Ranking minibinder variants against a PIN domain-containing protein

The surface that the binder covers on this PIN domain-containing protein is built from strands, with helices and loops completing the patch. It presents a mixture of nonpolar, polar and charged side chains. The binder is a helical miniprotein of 74 residues.

Target sequence: MKLDISYKPNYFLYAQLIIRHIENYVSKHPDAENAIFDLRDIYELFRQDKASSTTNLDGILNIADEYKVETLNGDKKLISKYAINVADNSLLIDFDPDALQAIKAGKKIIVPDATITE

Starting binder sequence: NNYYTDEELEKKIKEYLKERAKGKKWSLEGLMDEEYRETVARITLRYIGLSPDNEIIKKRIMKILLRLAEEARQ

Co-folded model of the target and the binder:
Amino acid sequence: MKLDISYKPNYFLYAQLIIRHIENYVSKHPDAENAIFDLRDIYELFRQDKASSTTNLDGILNIADEYKVETLNGDKKLISKYAINVADNSLLIDFDPDALQAIKAGKKIIVPDATITE
Amino acid sequence: NNYYTDEELEKKIKEYLKERAKGKKWSLEGLMDEEYRETVARITLRYIGLSPDNEIIKKRIMKILLRLAEEARQ
Repeated sequence: MKLDISYKPNYFLYAQLIIRHIENYVSKHPDAENAIFDLRDIYELFRQDKASSTTNLDGILNIADEYKVETLNGDKKLISKYAINVADNSLLIDFDPDALQAIKAGKKIIVPDATITE
Repeated sequence: NNYYTDEELEKKIKEYLKERAKGKKWSLEGLMDEEYRETVARITLRYIGLSPDNEIIKKRIMKILLRLAEEARQ
């Protein structure tokens, strides 16, 4: 195949920026089991002023949704659930409790394979 | 019009937080961080139909959020 994932390198980069933003949030808020982010701030990570296109963000979040952490109960997705609210321009994220505990214990986030088309 | 009493603002803040939690407990400890508190204040402003850059109401919302976070630490 033919689906050339490198055709959209910015989405993988943008997903990594979201994951880094989440890491910063979790390090500052160790007891938080969820987060609400302002989409304006998320799009500023991408160097964009506007967060009106949920189609692009959905694609980026689909990639971010594949990031995992090795836990005592196996590999767990860091993001257990997310929702975009267009009306108030926000992103709500629920974190997997096992993944959060593992990060606090020093486990690293596992980056998905960008070449999984192989 | 953005003429809200502090009681009205607090009611709206609590309503917003409850609606977004969808039955889950919010961790209010995160609101001790000023950067995150400002983020929630901007989203709250949008929720109540005001500009997220309304500095006067934002500062009032941030004060209420800090008090709620401090109370939750008890």

Nothing here is measured: the structures are computed, and every effect on binding is a judgment drawn from how a structure prediction rates the interface. All mutations are in the binder, and each variant is made from, and compared with, the best design so far.

1. Problem: What does changing arginine 46 to lysine, in the binder's third helix, do? Solution: The variant ranks worse than the starting design. Both side chains are positive, but neither design can be placed on the target with confidence, so contacts cannot explain the difference.

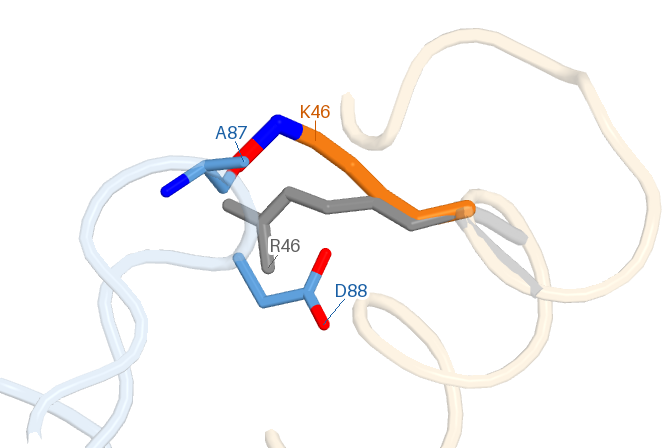
Arginine 46 to lysine is shown with the old side chain in gray, the new one in orange, and target Ala87 and Asp88 in blue. Dashes in these pictures mark polar contacts in a single prediction; the text follows the consensus of the predictions, so the two can differ.

2. Problem: How does arginine 42 to tyrosine, one turn earlier in that helix, fare? Solution: It comes out behind in the prediction. A flexible, charged side chain becomes a neutral ring, but the binder's position remains too uncertain to say why that matters.

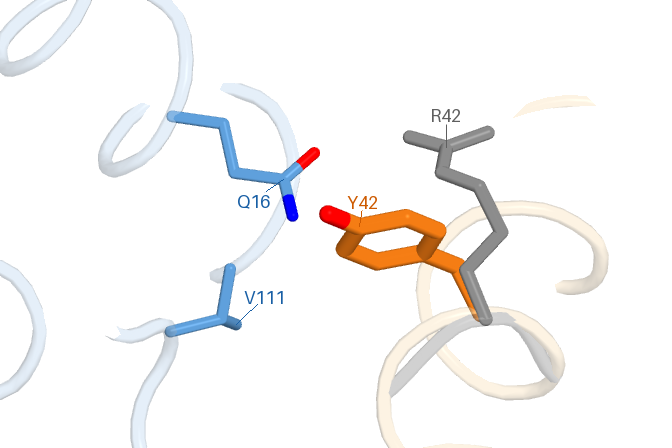
Arginine 42 to tyrosine is shown with target Gln16 and Val111.

3. Problem: What follows from tyrosine 36 to arginine, also in the third helix? Solution: The predicted effect is negative. Here a ring gives way to a charge, again with no dependable contacts to compare.

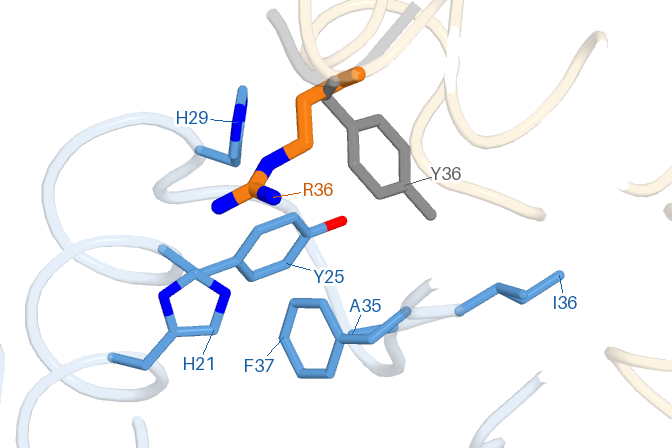
Tyrosine 36 to arginine appears with target Tyr25, His29 and Ile36.

4. Problem: Where does aspartate 53 to tryptophan, in a loop, rank? Solution: It scores below the starting design, which remains the best design so far. Neither the small acid nor the large ring gives a reliable binding arrangement, leaving the cause open.

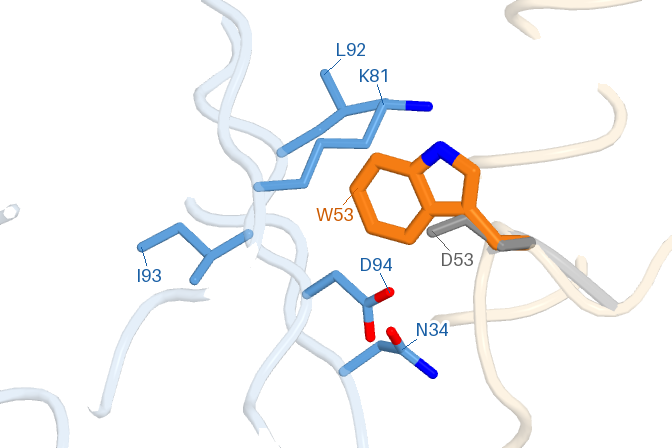
Aspartate 53 to tryptophan is drawn with target Asn34, Lys81 and Leu92.

5. Problem: What happens when alanine 21 to glycine, in a loop, joins lysine 25 to histidine and glycine 30 to glutamine, in the second helix? Solution: The variant comes out ahead in the prediction, and all three mutations are carried forward. The binder now has a well-defined place on the target. Its Gln30 hydrogen-bonds to target Tyr25 and rests against target His29 and Ala32, using a side chain that glycine lacks. Binder His25 makes a backbone hydrogen bond to target Asn34, while binder Gly21 has no consistent partner. The glutamine is a plausible contributor, but the credit cannot be divided among the three.

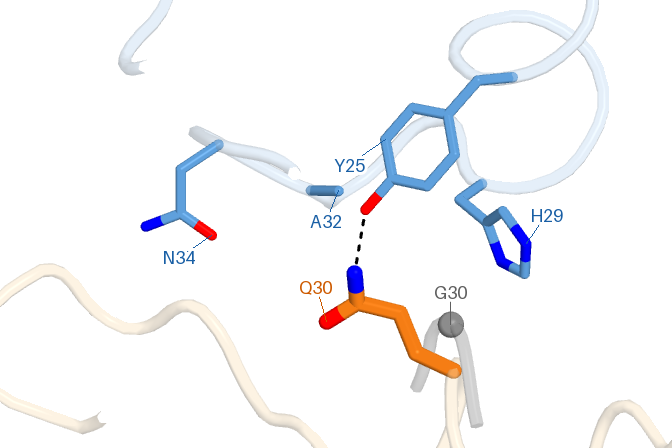
Glycine 30 to glutamine is shown with target Tyr25, His29, Ala32 and Asn34.

6. Problem: How do tyrosine 16 to asparagine, glutamine 30 to threonine and aspartate 33 to tryptophan act together? Solution: The variant ranks far worse, and its placement becomes uncertain. Beforehand, binder Tyr16 in the first helix only grazes the target, binder Gln30 bonds to target Tyr25, and the binder's loop residue Asp33 forms a salt bridge with target Lys28. Threonine may be too short for that hydrogen bond, and tryptophan has no charge to offer the lysine.

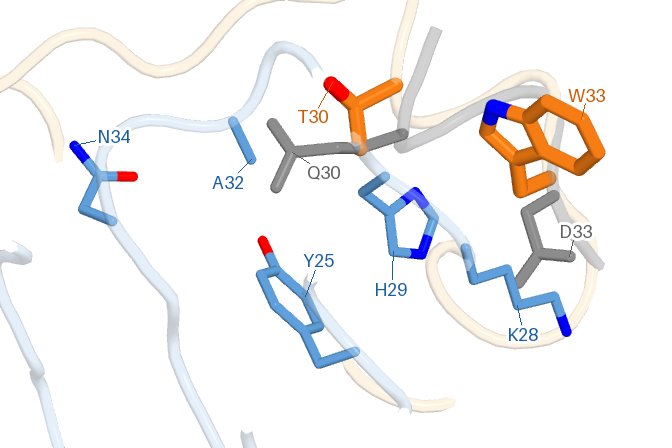
Glutamine 30 to threonine and aspartate 33 to tryptophan appear with target Tyr25, Lys28 and His29.

7. Problem: What is the effect of lysine 22 to leucine, in the loop after the first helix? Solution: This variant is expected to be a stronger binder and becomes the best design so far. The lysine has no lasting contact, whereas the leucine settles against target Ile36, probably a favorable meeting of two branched, nonpolar side chains. Elsewhere, binder Arg20 gains a hydrogen bond to target Ser90, and binder Trp26 loses touch with target Ile36.

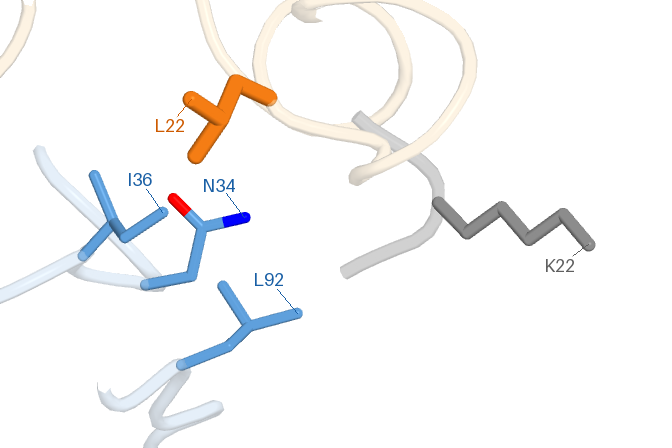
Lysine 22 to leucine is drawn with target Asn34, Ile36 and Leu92.

8. Problem: How does the design respond to isoleucine 43 to tryptophan, in the third helix? Solution: It scores far below the best design so far. The isoleucine nestles among target Ile36, Asp38, Asp88 and Ser90. With tryptophan no reliable arrangement emerges, suggesting that a double ring does not fit this space.

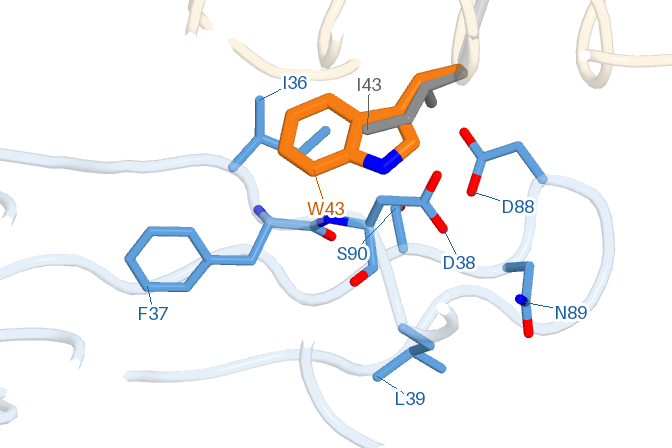
Isoleucine 43 to tryptophan is shown with target Ile36, Asp38, Asp88 and Ser90.

9. Problem: What about arginine 46 to tyrosine? Solution: The predicted effect is strongly negative. Although close to the like charge of target Arg40, the binder's arginine forms a salt bridge with target Asp38, hydrogen-bonds to the backbone of target Asp88 and lies against target Asn89. The tyrosine variant has no clear placement. Since lysine also falls behind in the starting design, arginine's reach and branched hydrogen-bonding tip may matter along with its charge.

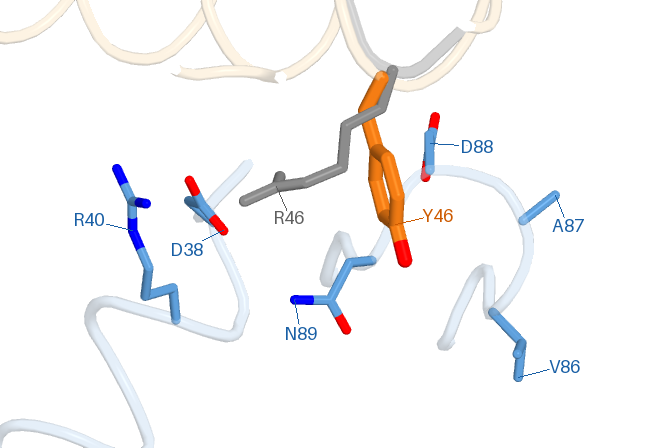
Arginine 46 to tyrosine appears with target Asp38, Arg40, Asp88 and Asn89.

10. Problem: What comes of tyrosine 36 to arginine, valine 40 to lysine and arginine 42 to asparagine, all in the third helix? Solution: The variant comes out far behind in the prediction, with no trustworthy position on the target. Before the change, binder Tyr36 leans on target Tyr25 and Ile36 and hydrogen-bonds to the latter's backbone. Binder Val40 just brushes target Ile36, and binder Arg42 forms salt bridges with target Asp38 and Asp41. Putting charges beside a nonpolar spot and removing one beside two acids could both contribute.

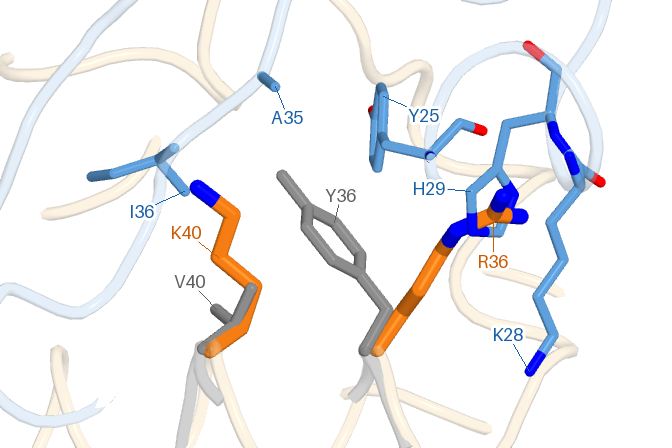
Tyrosine 36 to arginine and valine 40 to lysine are drawn with target Tyr25, Lys28 and Ile36.

11. Problem: Where does arginine 20 to tyrosine, in the first helix, rank? Solution: It ranks far worse. The arginine lies against target Asn85, forms a salt bridge with target Asp88 and hydrogen-bonds to target Ser90. Tyrosine still reaches the surface, bonding to target Asn85 and touching target Leu92, but these contacts apparently do not make up for the lost charge pair and serine bond.

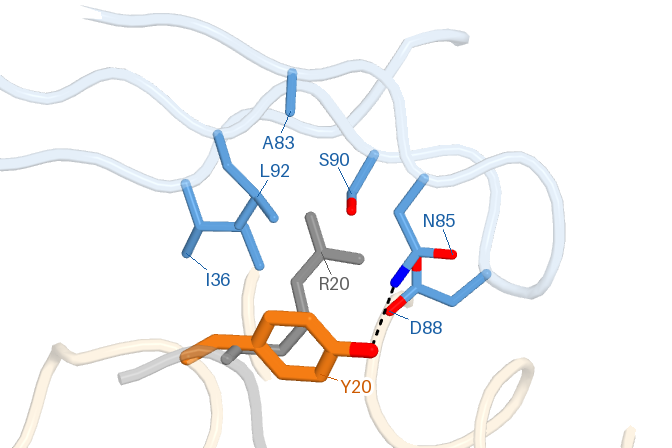
Arginine 20 to tyrosine is shown with target Asn85, Asp88, Ser90 and Leu92.

12. Problem: How does the combination of tryptophan 26 to histidine, arginine 42 to histidine and arginine 46 to proline fare? Solution: It scores far below the best design so far and cannot be placed reliably. Binder Trp26, in the second helix, hydrogen-bonds to target Asn34 before the change, and both arginines pair with target Asp38. Histidine is mostly neutral and proline tends to disrupt helices, so lost charge and a distorted backbone are both possible causes.

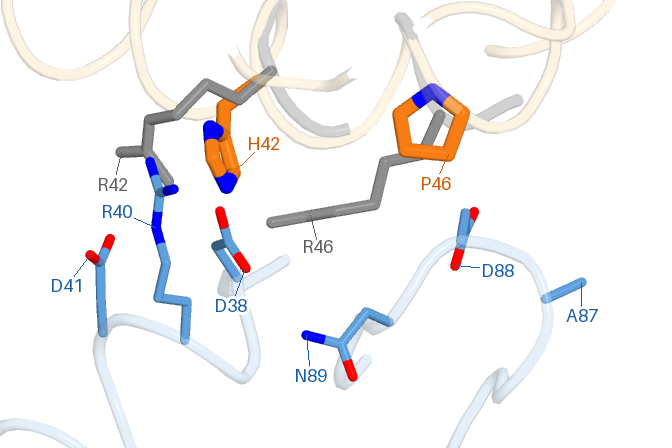
Arginine 42 to histidine and arginine 46 to proline appear with target Asp38, Asp41 and Asp88.

13. Problem: What do arginine 20 to threonine, arginine 42 to asparagine and proline 52 to aspartate do together? Solution: The variant is expected to be a much weaker binder, and its position is unresolved. Short, neutral side chains replace the arginines that pair with target Asp88, Asp38 and Asp41. The binder's loop residue Pro52 only skims target Arg40, and any attraction that an aspartate adds there seems insufficient.

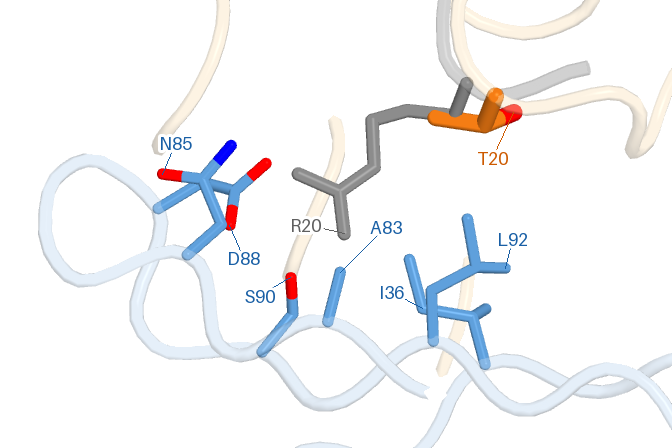
Arginine 20 to threonine is drawn with target Asn85, Asp88 and Ser90.

14. Problem: What is the result of tyrosine 16 to glutamine, leucine 22 to alanine and tyrosine 36 to histidine? Solution: The predicted effect is large and negative. In the best design so far, all three residues press against target Ile36, and binder Tyr16 also hydrogen-bonds to target Asp88. The replacements are smaller or more polar, and thinner cover over that isoleucine may be why the variant finds no definite placement.

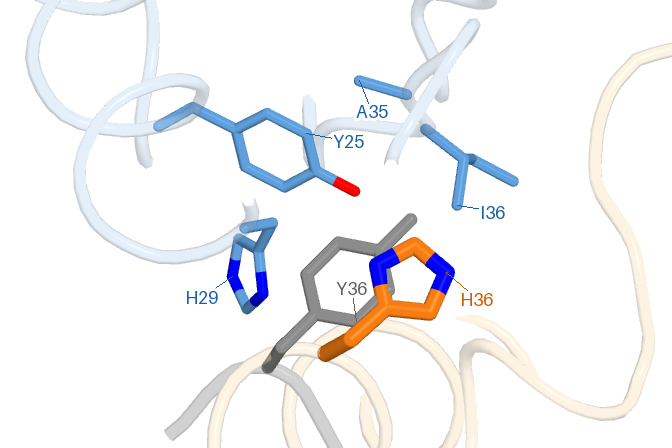
Tyrosine 36 to histidine is shown with target Tyr25, His29, Ala35 and Ile36.

15. Problem: How does isoleucine 43 to tyrosine compare? Solution: It comes out far behind in the prediction. The isoleucine's fit against target Ile36 and its neighbors gives way to an uncertain arrangement. As with tryptophan, a long, rigid aromatic side chain is probably too bulky here.

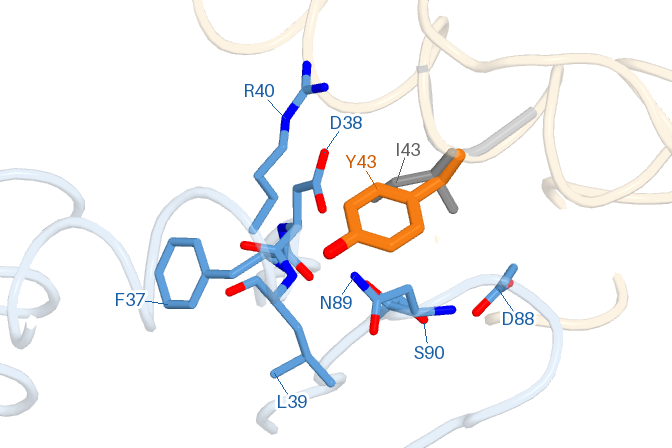
Isoleucine 43 to tyrosine appears with target Phe37, Asp38, Asp88 and Ser90.

16. Problem: And isoleucine 43 to arginine? Solution: This variant also ranks far worse. Target Asp38 and Asp88 border the isoleucine and might seem to invite a positive charge, yet no dependable complex results. All three replacements tried here are larger than isoleucine, which suggests that compact shape matters more than charge matching.

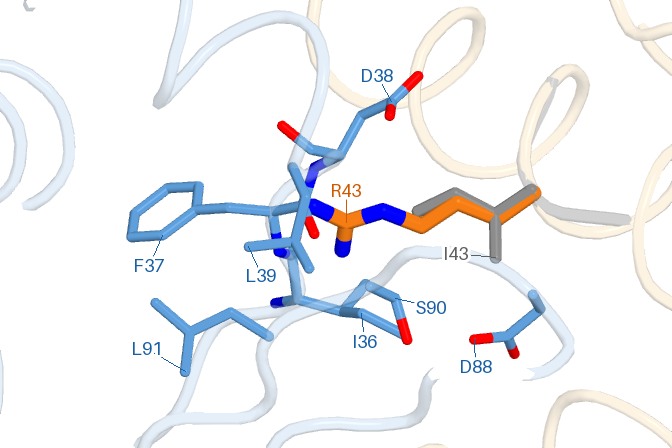
Isoleucine 43 to arginine is drawn with target Ile36, Asp38 and Asp88.

17. Problem: What does tryptophan 26 to serine, in the second helix, do? Solution: The variant scores far above the best design so far and takes its place. Tryptophan touches and hydrogen-bonds to target Asn34, while serine does both with target Glu33, in a loop. The binder also gains a salt bridge from its Lys24 to target Glu33, and hydrogen bonds from its Ser27 to target Asn34 and its Gln30 to target His29. Removing the bulky ring may let this whole stretch sit more snugly against the polar loop.

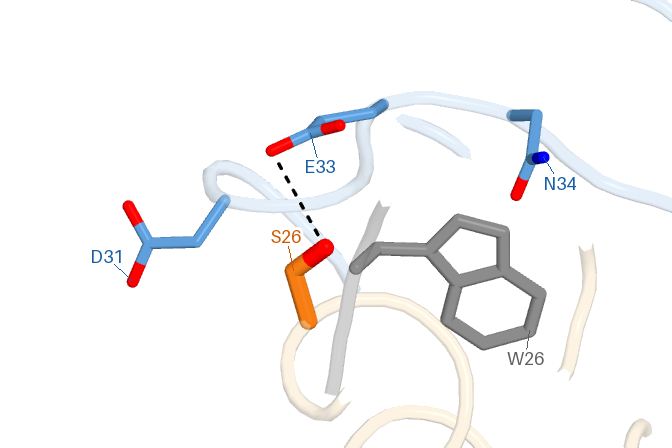
Tryptophan 26 to serine is shown with target Asp31, Glu33 and Asn34.

18. Problem: What follows from arginine 20 to leucine, leucine 22 to phenylalanine and serine 26 to alanine? Solution: A much weaker binder is expected, and its placement is in doubt. Leucine cannot keep the arginine's salt bridge to target Asp88, and alanine lacks serine's hydroxyl for bonding to target Glu33. Phenylalanine may also crowd the spot where binder Leu22 meets target Ile36 and Leu92. The individual effects cannot be separated.

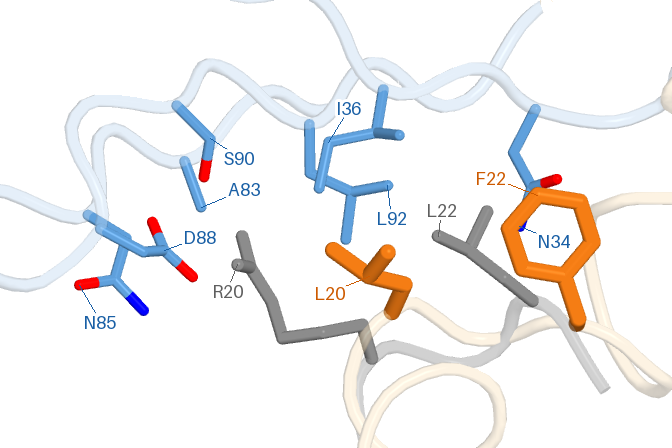
Arginine 20 to leucine and leucine 22 to phenylalanine appear with target Ile36, Asp88 and Leu92.

19. Problem: How does arginine 42 to glutamine fare? Solution: It ranks far worse. The arginine forms salt bridges with target Asp38 and Asp41, whereas the shorter, neutral glutamine hardly reaches the first of these. Meanwhile, binder Gln30 trades its hydrogen bond to target His29 for bonds to target Tyr25 and the backbone of target Asn34. The lost charge pairing is the likeliest cause of the drop.

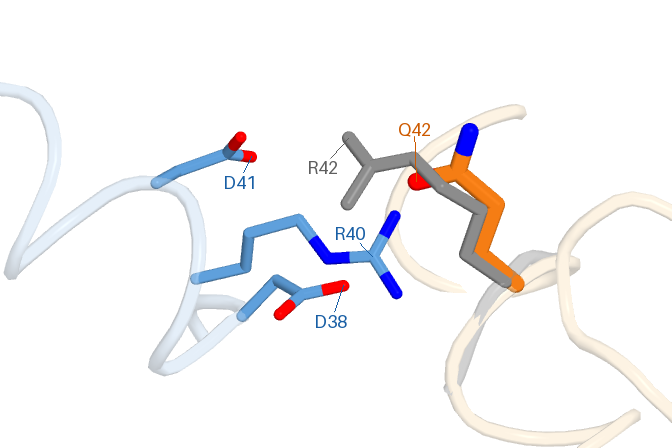
Arginine 42 to glutamine is drawn with target Asp38, Arg40 and Asp41.

The best design overall is variant 17, which ranks far better than the start and has a confidently predicted interface. It carries alanine 21 to glycine, lysine 22 to leucine, lysine 25 to histidine, tryptophan 26 to serine and glycine 30 to glutamine.

Final binder sequence: NNYYTDEELEKKIKEYLKERGLGKHSSLEQLMDEEYRETVARITLRYIGLSPDNEIIKKRIMKILLRLAEEARQ

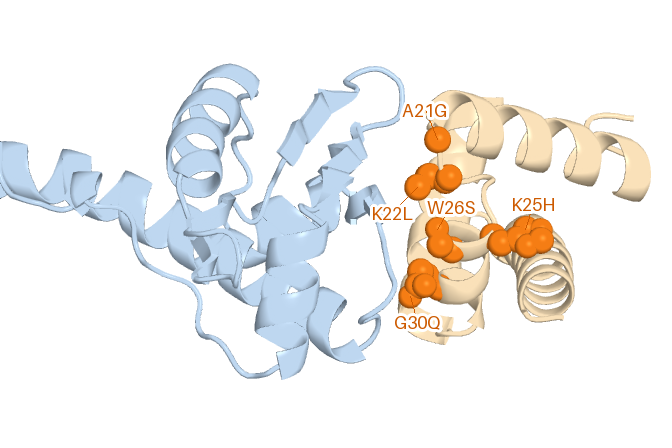
The whole final complex is shown with the target in pale blue, the binder in pale orange, and the side chains that differ from the start as orange spheres.

Against this target, the predictions favor a binder that surrounds target Ile36 with well-fitted nonpolar surface. The binder's Leu22 and Ile43 provide compact, branched side chains, and its Tyr16 and Tyr36 add rings that also make hydrogen bonds. Beside that cluster, the predictions favor arginines at binder positions 20, 42 and 46, the first reaching target Asp88, the second target Asp38 and Asp41, and the third target Asp38.

Along the target stretch from Lys28 to Asn34, the favored partners are polar: a small serine at binder position 26, supported by the binder's Lys24, Ser27 and Gln30. Binder Asp33 and Glu35 pair with target Lys28, and binder Asp53 with target Arg40. The separate worth of binder Gly21, His25 and Gln30 is unknown, since they arrive together.

The predictions argue against larger side chains at binder position 43, tryptophan at 26 and neutral replacements for the three arginines. They also disfavor stripping away the nonpolar cover over target Ile36, although that evidence comes mostly from combined mutations.